The binder covers a patch made of a long loop, with neighbouring pieces of strand and helix, on a MarR family protein from Alphaproteobacteria. The structures and binding effects described here all come from computation, and none has been measured in a laboratory.

Target sequence: MSKQADTDRTAQAMRADVVRVAGGRPCHWVAVHDIAERLGLDDQTSDAAVRRAIDQGWFVADGEPPHSVRLSVIAVAT

Starting 69-residue minibinder: QRPFREEDRREFFRMANEILRMNREVGIDPALPRRVARLLALFAAEPIAAYSELQSLYLRTRYEYRRRR

Modelled complex:
């Protein structure tokens, strides 16, 4: 499996987790560590996937490196 | 979009109390009590906005707390 395909799959899984946790609440923040624990991801895998999700326009992030994310309003609307 | 519910109000106050407890334990930021007080006041008028701001503050505070423990 390509490393990019694995990162893309993980980013999609993290996005789905945030969508579920937010439960339709606008601007709902989720800790990256909490997502990673629920999905069984190590730090290296989750960090790469978060960066991919930010690049795709799915997440807005807080922190450097990101420790919290929320769904991007533009991506949710479209 | 689901509406703001009683469980969200309880979570809001739980997070506010957690911010203050974590800050008292390790001295994260002396401005935190003032920031929390502002968000408690905002909650009466704009509960969704106050919740989002407090949640961001809570997760930021928790991140710093865990790094210092």
């Amino acid at each position: 499996m390509s490393k990019q395909a694995d990162t893309d799959r993980t980013a999609q899984a993290m996005r789905a987790d945030v969508v579920r946790v937010a439960g339709g609440r606008p601007c709902h923040w989720v800790a990256v560590h909490d997502i990673a624990e629920r999905l069984g991801l190590d730090d290296q895998t989750s960090d790469a996937a978060v960066r991919r999700a930010i690049d795709q326009g799915w997440f807005v992030a807080d922190g450097e490196p990101p420790h919290s994310v929320r769904l991007s309003v533009i991506a949710v609307a479209t | 979009q689901r509406p703001f519910r009683e469980e969200d109000r309880r979570e809001f106050f739980r997070m506010a109390n957690e911010i203050l407890r974590m800050n008292r334990e390790v001295g994260i930021d002396p401005a935190l009590p003032r920031r929390v007080a502002r968000l408690l006041a905002l909650f009466a008028a704009e509960p969704i906005a106050a919740y989002s701001e407090l949640q961001s503050l809570y997760l930021r505070t928790r991140y710093e707390y865990r790094r210092r423990r």

Each mutant changes the binder and is compared with the parent, the best design up to that point.

What happens when Gln55Tyr and Leu59Trp are made together in the binder's third helix? The modelled interaction gets much weaker, and the mutant cannot be placed reliably. Gln55 had hydrogen-bonded to the target's His28 and Trp29 backbone, while Leu59 lay against Trp29, Val30, Ala31 and Ser68. The rings may be too bulky, though neither can be blamed individually.

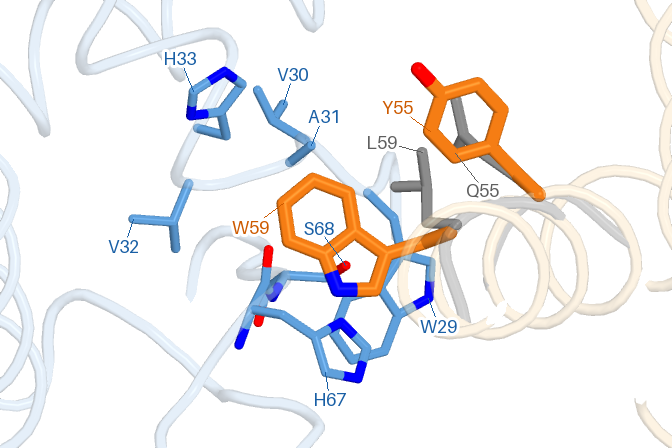
Gln55Tyr and Leu59Trp, laid onto the parent's pose near target Trp29, Val30, Ala31 and Ser68, with old side chains gray, new ones orange and target residues blue. Only one of the repeated predictions is pictured each time, with dashes for its possible hydrogen bonds; some don't hold up in repeat predictions, and the text doesn't count them.

How does Gln1Trp, in the binder's opening loop, fare? It brings a large predicted loss, with no dependable docking position. Gln1 only grazed the target's Gly24 and Pro26, so lost contacts hardly explain the result.

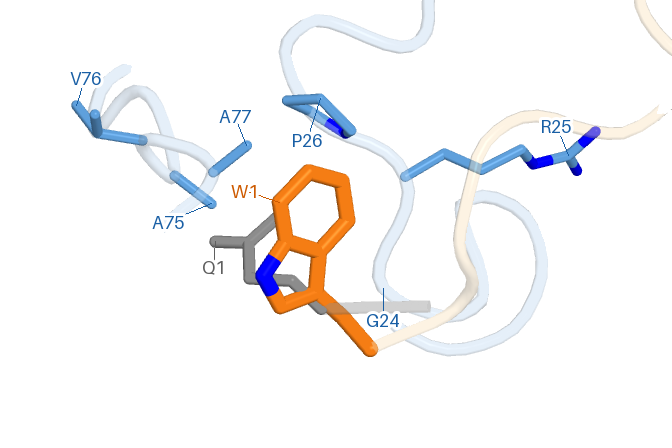
Gln1Trp beside target Gly24, Arg25 and Pro26.

What does Gln55Met do on its own? It is predicted to be very damaging, leaving the binding arrangement uncertain. Methionine is about as long as glutamine but cannot reproduce its hydrogen bonds to the target's His28 and Trp29, and apparently offers too little in return.

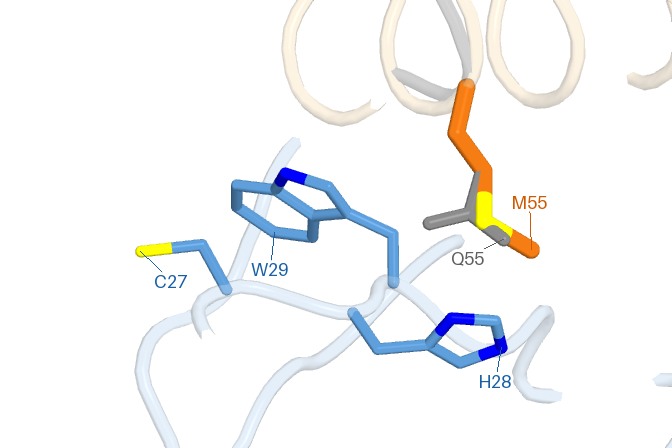
Gln55Met beside target Cys27, His28 and Trp29.

And Ser52Leu, a turn earlier in that helix? The modelled interaction gets far weaker, and no convincing complex emerges. Ser52 hydrogen-bonded to the backbone of the target's Cys27. Leucine has no hydroxyl for that job and may crowd the loop.

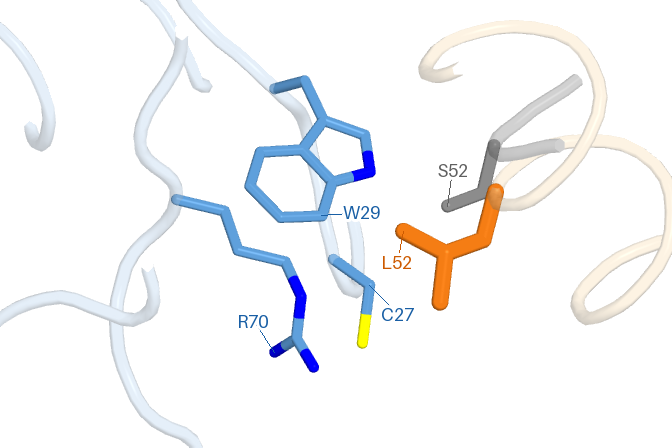
Ser52Leu near target Cys27 and Trp29.

What follows from Arg60Tyr, farther along the helix? A large predicted loss follows, with the binder's placement in doubt. Arg60 formed a salt bridge with the target's Asp62 and rested against His67. A neutral ring cannot supply that charge pairing, which probably matters here.

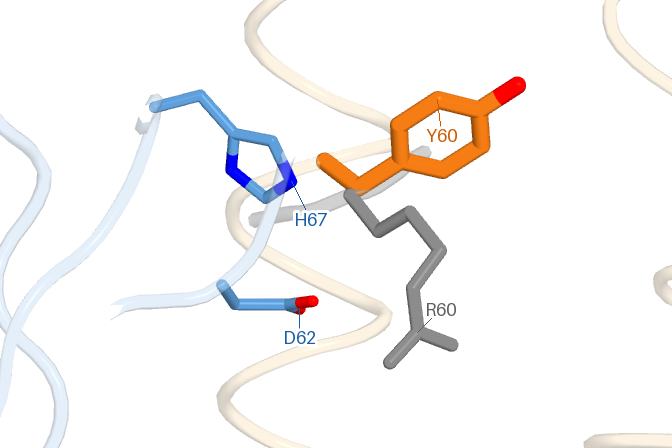
Arg60Tyr near target Asp62 and His67.

How does Gln1Leu compare with the parent? The modelled interaction gets weaker. Leucine sits against the target's Gly24, which glutamine only brushed, so the contacts leave the loss unexplained. A hydrophobic side chain may simply suit this chain end poorly.

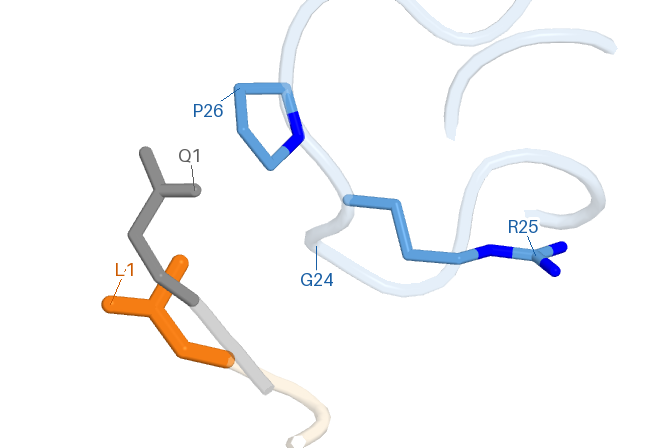
Gln1Leu beside target Gly24, Arg25 and Pro26.

What is the effect of Gln55Leu? It is predicted to be advantageous, and this mutant becomes the parent. Leucine gives up glutamine's hydrogen bonds but still nestles against the target's His28 and Trp29, while the binder's Leu59 loses touch with target Ser68. Since methionine fared badly, leucine's shorter, branched shape probably counts for more than hydrophobicity alone.

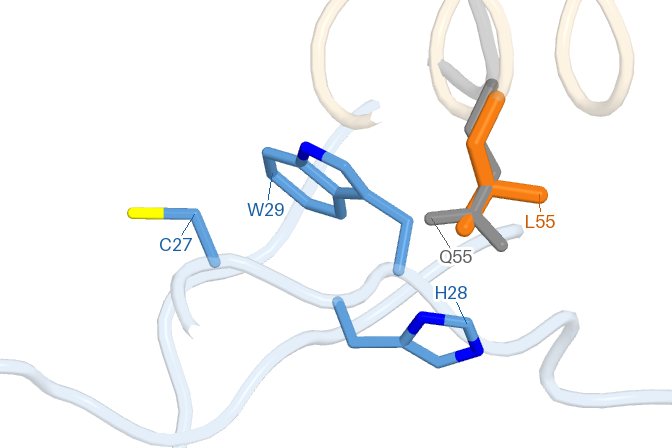
Gln55Leu beside target Cys27, His28 and Trp29.

How does Ser52Leu behave with Leu55 in place? The predicted loss is again large, with no trustworthy pose. This parent also bonds Ser52 to the target's Cys27 backbone, reinforcing the inference that the site needs a small, polar residue.

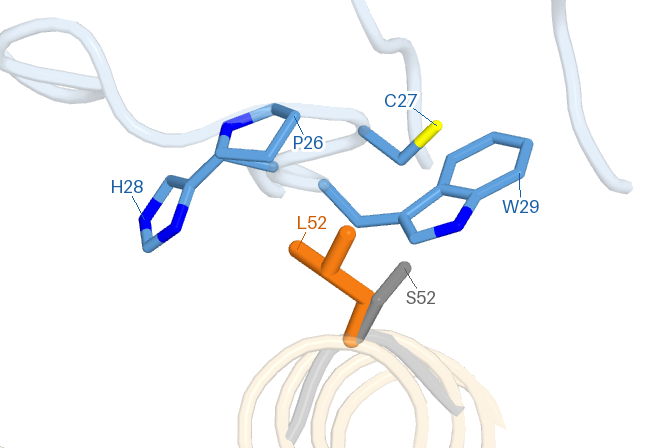
Ser52Leu, laid onto the parent's pose near target Pro26, Cys27, His28 and Trp29.

What about Asp8Asn in the first helix together with Arg66Gln in the third? The pair is predicted to be highly damaging, and the docking becomes unreliable. Asp8 had a salt bridge to the target's Arg25, whereas Arg66 only skimmed His33 and Asp34. Losing the bridge is a plausible cause, but neither change is tested alone.

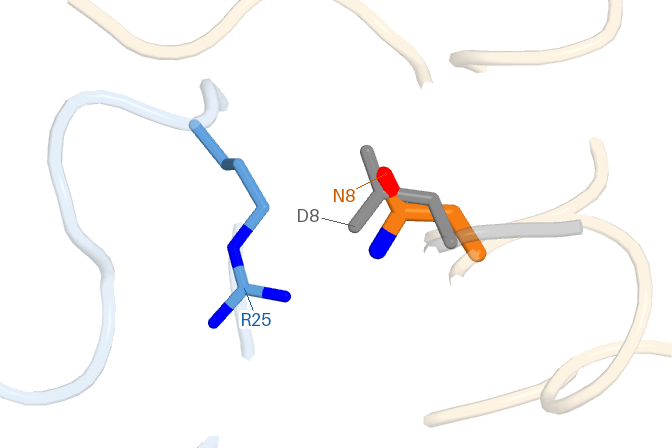
Asp8Asn near target Arg25.

What does Ser56Glu do in the middle of the third helix? The modelled interaction gets much weaker, with no settled position for the binder. Ser56 lay against the target's Trp29. Glutamate would bring a negative charge near the target's Asp62, and repulsion is a likely explanation.

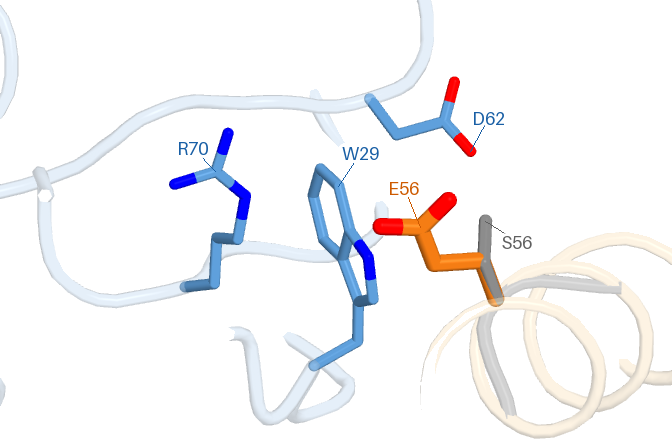
Ser56Glu, laid onto the parent's pose near target Trp29, Asp62 and Arg70.

What comes of Leu59Val? The result is a large predicted loss and an uncertain complex. In this parent, Leu59 covers the target's Trp29, Val30 and Ala31. Valine is shorter and less favorable in helices, so it may fail to span that stretch.

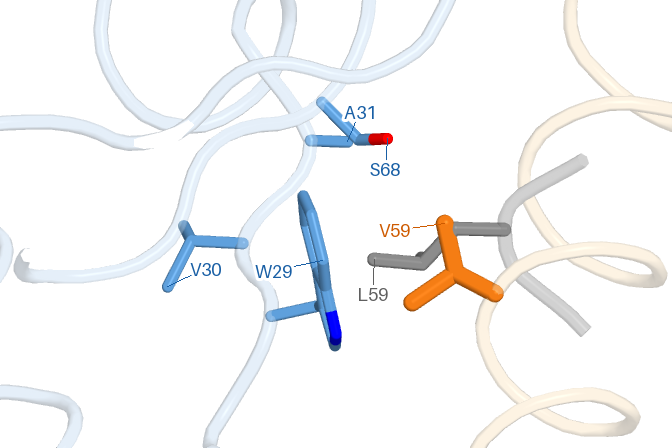
Leu59Val beside target Trp29, Val30, Ala31 and Ser68.

How does Arg60Asn fare? It is predicted to be damaging, though less so than tyrosine was. Asparagine stays against the target's His67 and hydrogen-bonds to both it and Asp62. These neutral bonds seem to compensate only partly for arginine's salt bridge.

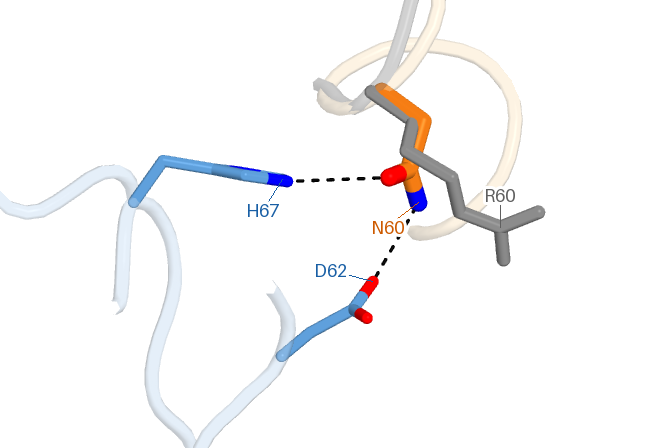
Arg60Asn near target Asp62 and His67.

What happens with Tyr51His, early in the third helix? The change is predicted to be tolerated, with no clear gain, and the parent stays. Tyrosine leaned on the target's His28, which histidine scarcely reaches. Elsewhere, the binder's Arg2 gains a hydrogen bond to the target's Gly23 backbone and its Glu11 a salt bridge to target Arg25, perhaps offsetting the looser fit.

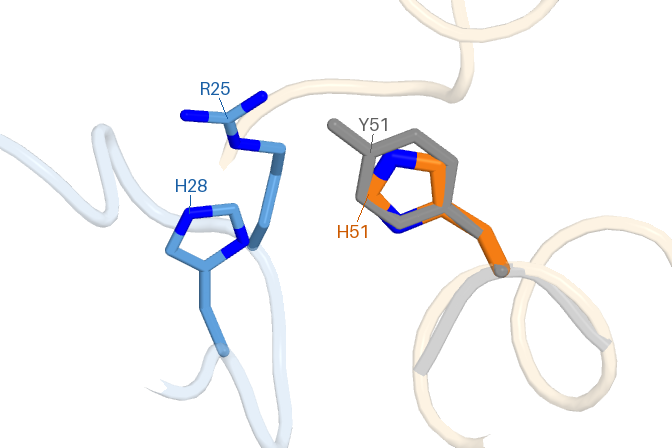
Tyr51His near target Arg25 and His28.

What do Arg35Gln in the second helix and Ile48Thr in the third do together? The modelled interaction gets stronger, and both changes are carried forward. Position 35 has no lasting target contact before or after, and threonine meets the target's Pro26 as isoleucine did. The binder's Ser52 shifts its hydrogen bond from the backbone of target Cys27 to that of Pro26. These contacts do not explain the gain, and neither change can be credited alone.

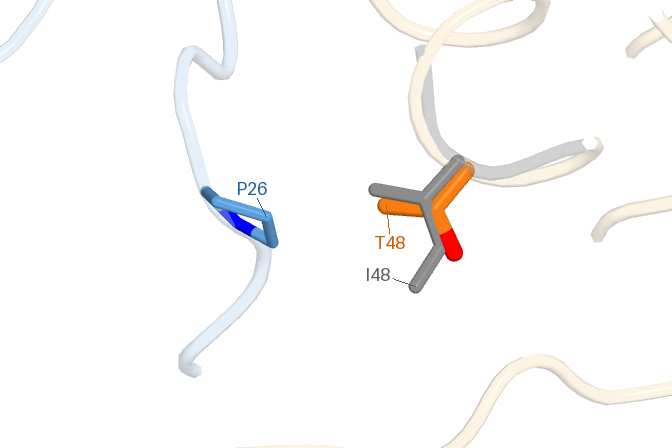
Ile48Thr beside target Pro26.

What is the outcome of Ser56Arg? It gives a predicted gain and enters the parent. Arginine keeps serine's contact with the target's Trp29 and extends to Asp62, lying against it and forming a salt bridge. The binder's Ser52 returns its bond to target Cys27. Together with the glutamate result, this suggests that the acidic neighbour favors a positive charge here.

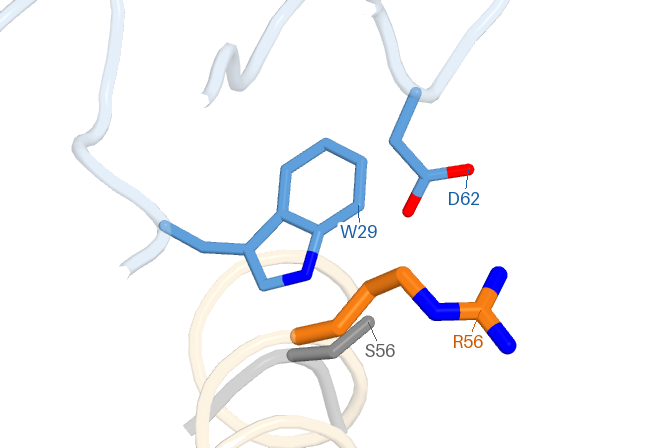
Ser56Arg beside target Trp29 and Asp62.

How does Leu59Val fare alongside Arg56? The modelled interaction gets far weaker, although this time the contacts can be read. Leucine touches the target's Trp29, Val30, Ala31 and, in this parent, Ser68, while valine keeps only Ala31 and Ser68. The binder's Arg56 also fits less closely against target Asp62, and its Ser52 switches to target Pro26. Losing the reach to Trp29 is a likely cause.

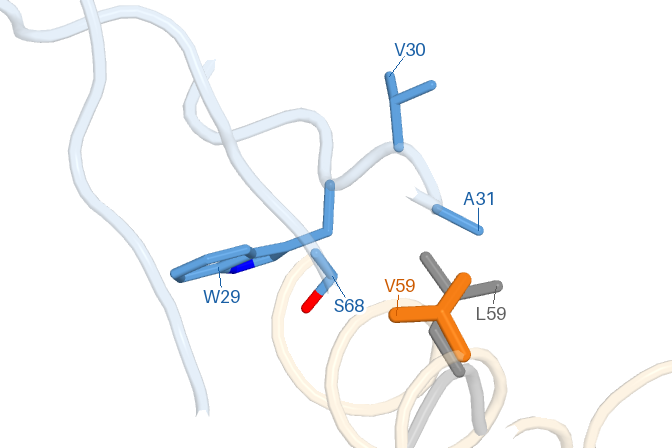
Leu59Val in the Arg56 parent, beside target Trp29, Val30, Ala31 and Ser68.

What does Gln1Asn do? The modelled interaction is essentially unchanged, so glutamine stays. Gln1 now rests on the target's Pro26, whereas asparagine only brushes Gly24. That contact appears dispensable, and polar residues fare better here than leucine or tryptophan.

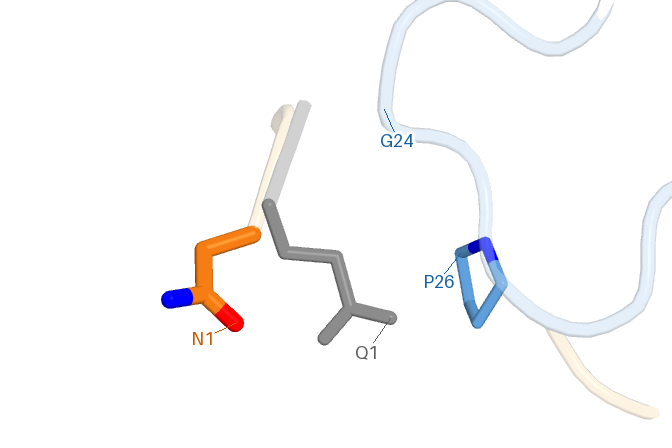
Gln1Asn near target Gly24 and Pro26.

What happens when Arg56Lys accompanies Leu59Asn? The pair is predicted to be tolerated, without displacing the parent. Lysine still touches the target's Trp29 and Asp62 but lacks the salt bridge. Asparagine trades leucine's broad nonpolar contact for hydrogen bonds to the target's Trp29 backbone and Ser68, while staying against Ala31. The binder's Arg66 also settles against target His33. Asparagine, shaped like leucine, may succeed by reaching Trp29 where valine cannot, though the separate effects are unknown.

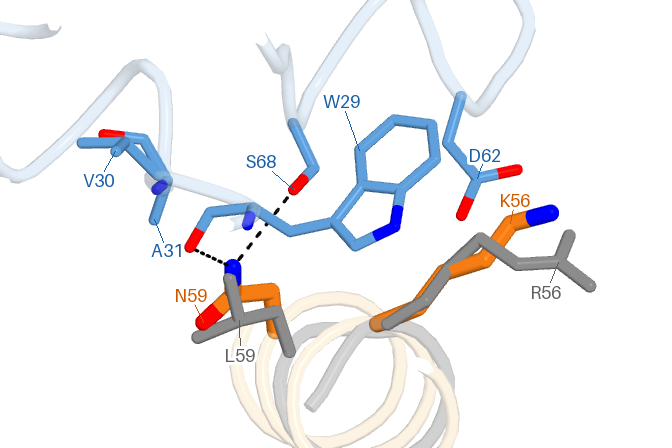
Arg56Lys and Leu59Asn near target Trp29, Ala31, Asp62 and Ser68.

And Tyr63Leu, late in the third helix? There is no clear predicted gain or loss, and tyrosine is retained. Both side chains lie against the target's His67, so an aromatic ring seems unnecessary. The binder's Arg60 loses its contact with His67, while its Tyr51 gains one with target His28.

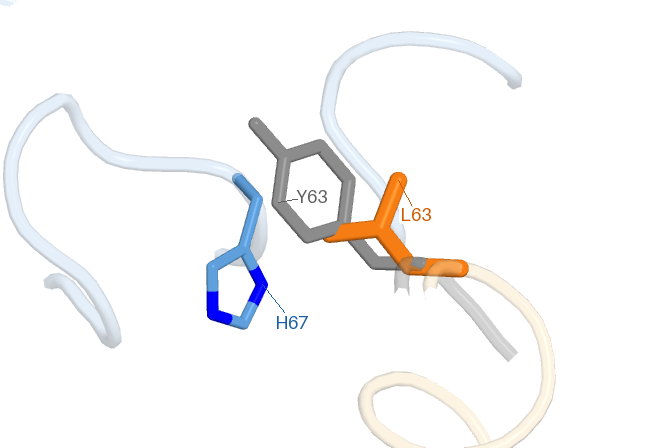
Tyr63Leu beside target His67.

The best design overall carries Arg35Gln, Ile48Thr, Gln55Leu and Ser56Arg. Its modelled interaction is much stronger than that of the start, and its interface is predicted with confidence.

Final sequence: QRPFREEDRREFFRMANEILRMNREVGIDPALPRQVARLLALFAAEPTAAYSELLRLYLRTRYEYRRRR

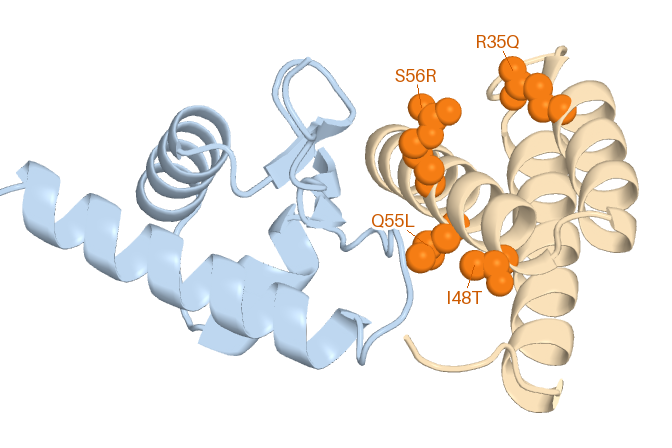
The whole final complex, with the target pale blue, the binder pale orange and the side chains that differ from the start as orange spheres.

The predictions favor a binder whose third helix follows the target's loop from Pro26 to Ala31. Binder position 52 suits a small hydrogen-bonding residue such as serine, and position 55 suits leucine against target His28 and Trp29. Position 59 appears to need enough reach to meet Trp29, which leucine provides, as does asparagine when paired with Lys56. Arginines at binder positions 56 and 60 complement the target's Asp62. The binder's Arg62 pairs with target Asp34, although that position is untested. Binder positions 51 and 63 allow some variation, and Gln35 and Thr48 are supported only as a pair.

The predictions argue against leucine at binder position 52, methionine at 55, an acid at 56, valine at 59, neutral replacements at 60 and large hydrophobic residues at 1. They also disfavor combining bulky rings at 55 and 59, or neutralizing the binder's Asp8 and Arg66 together.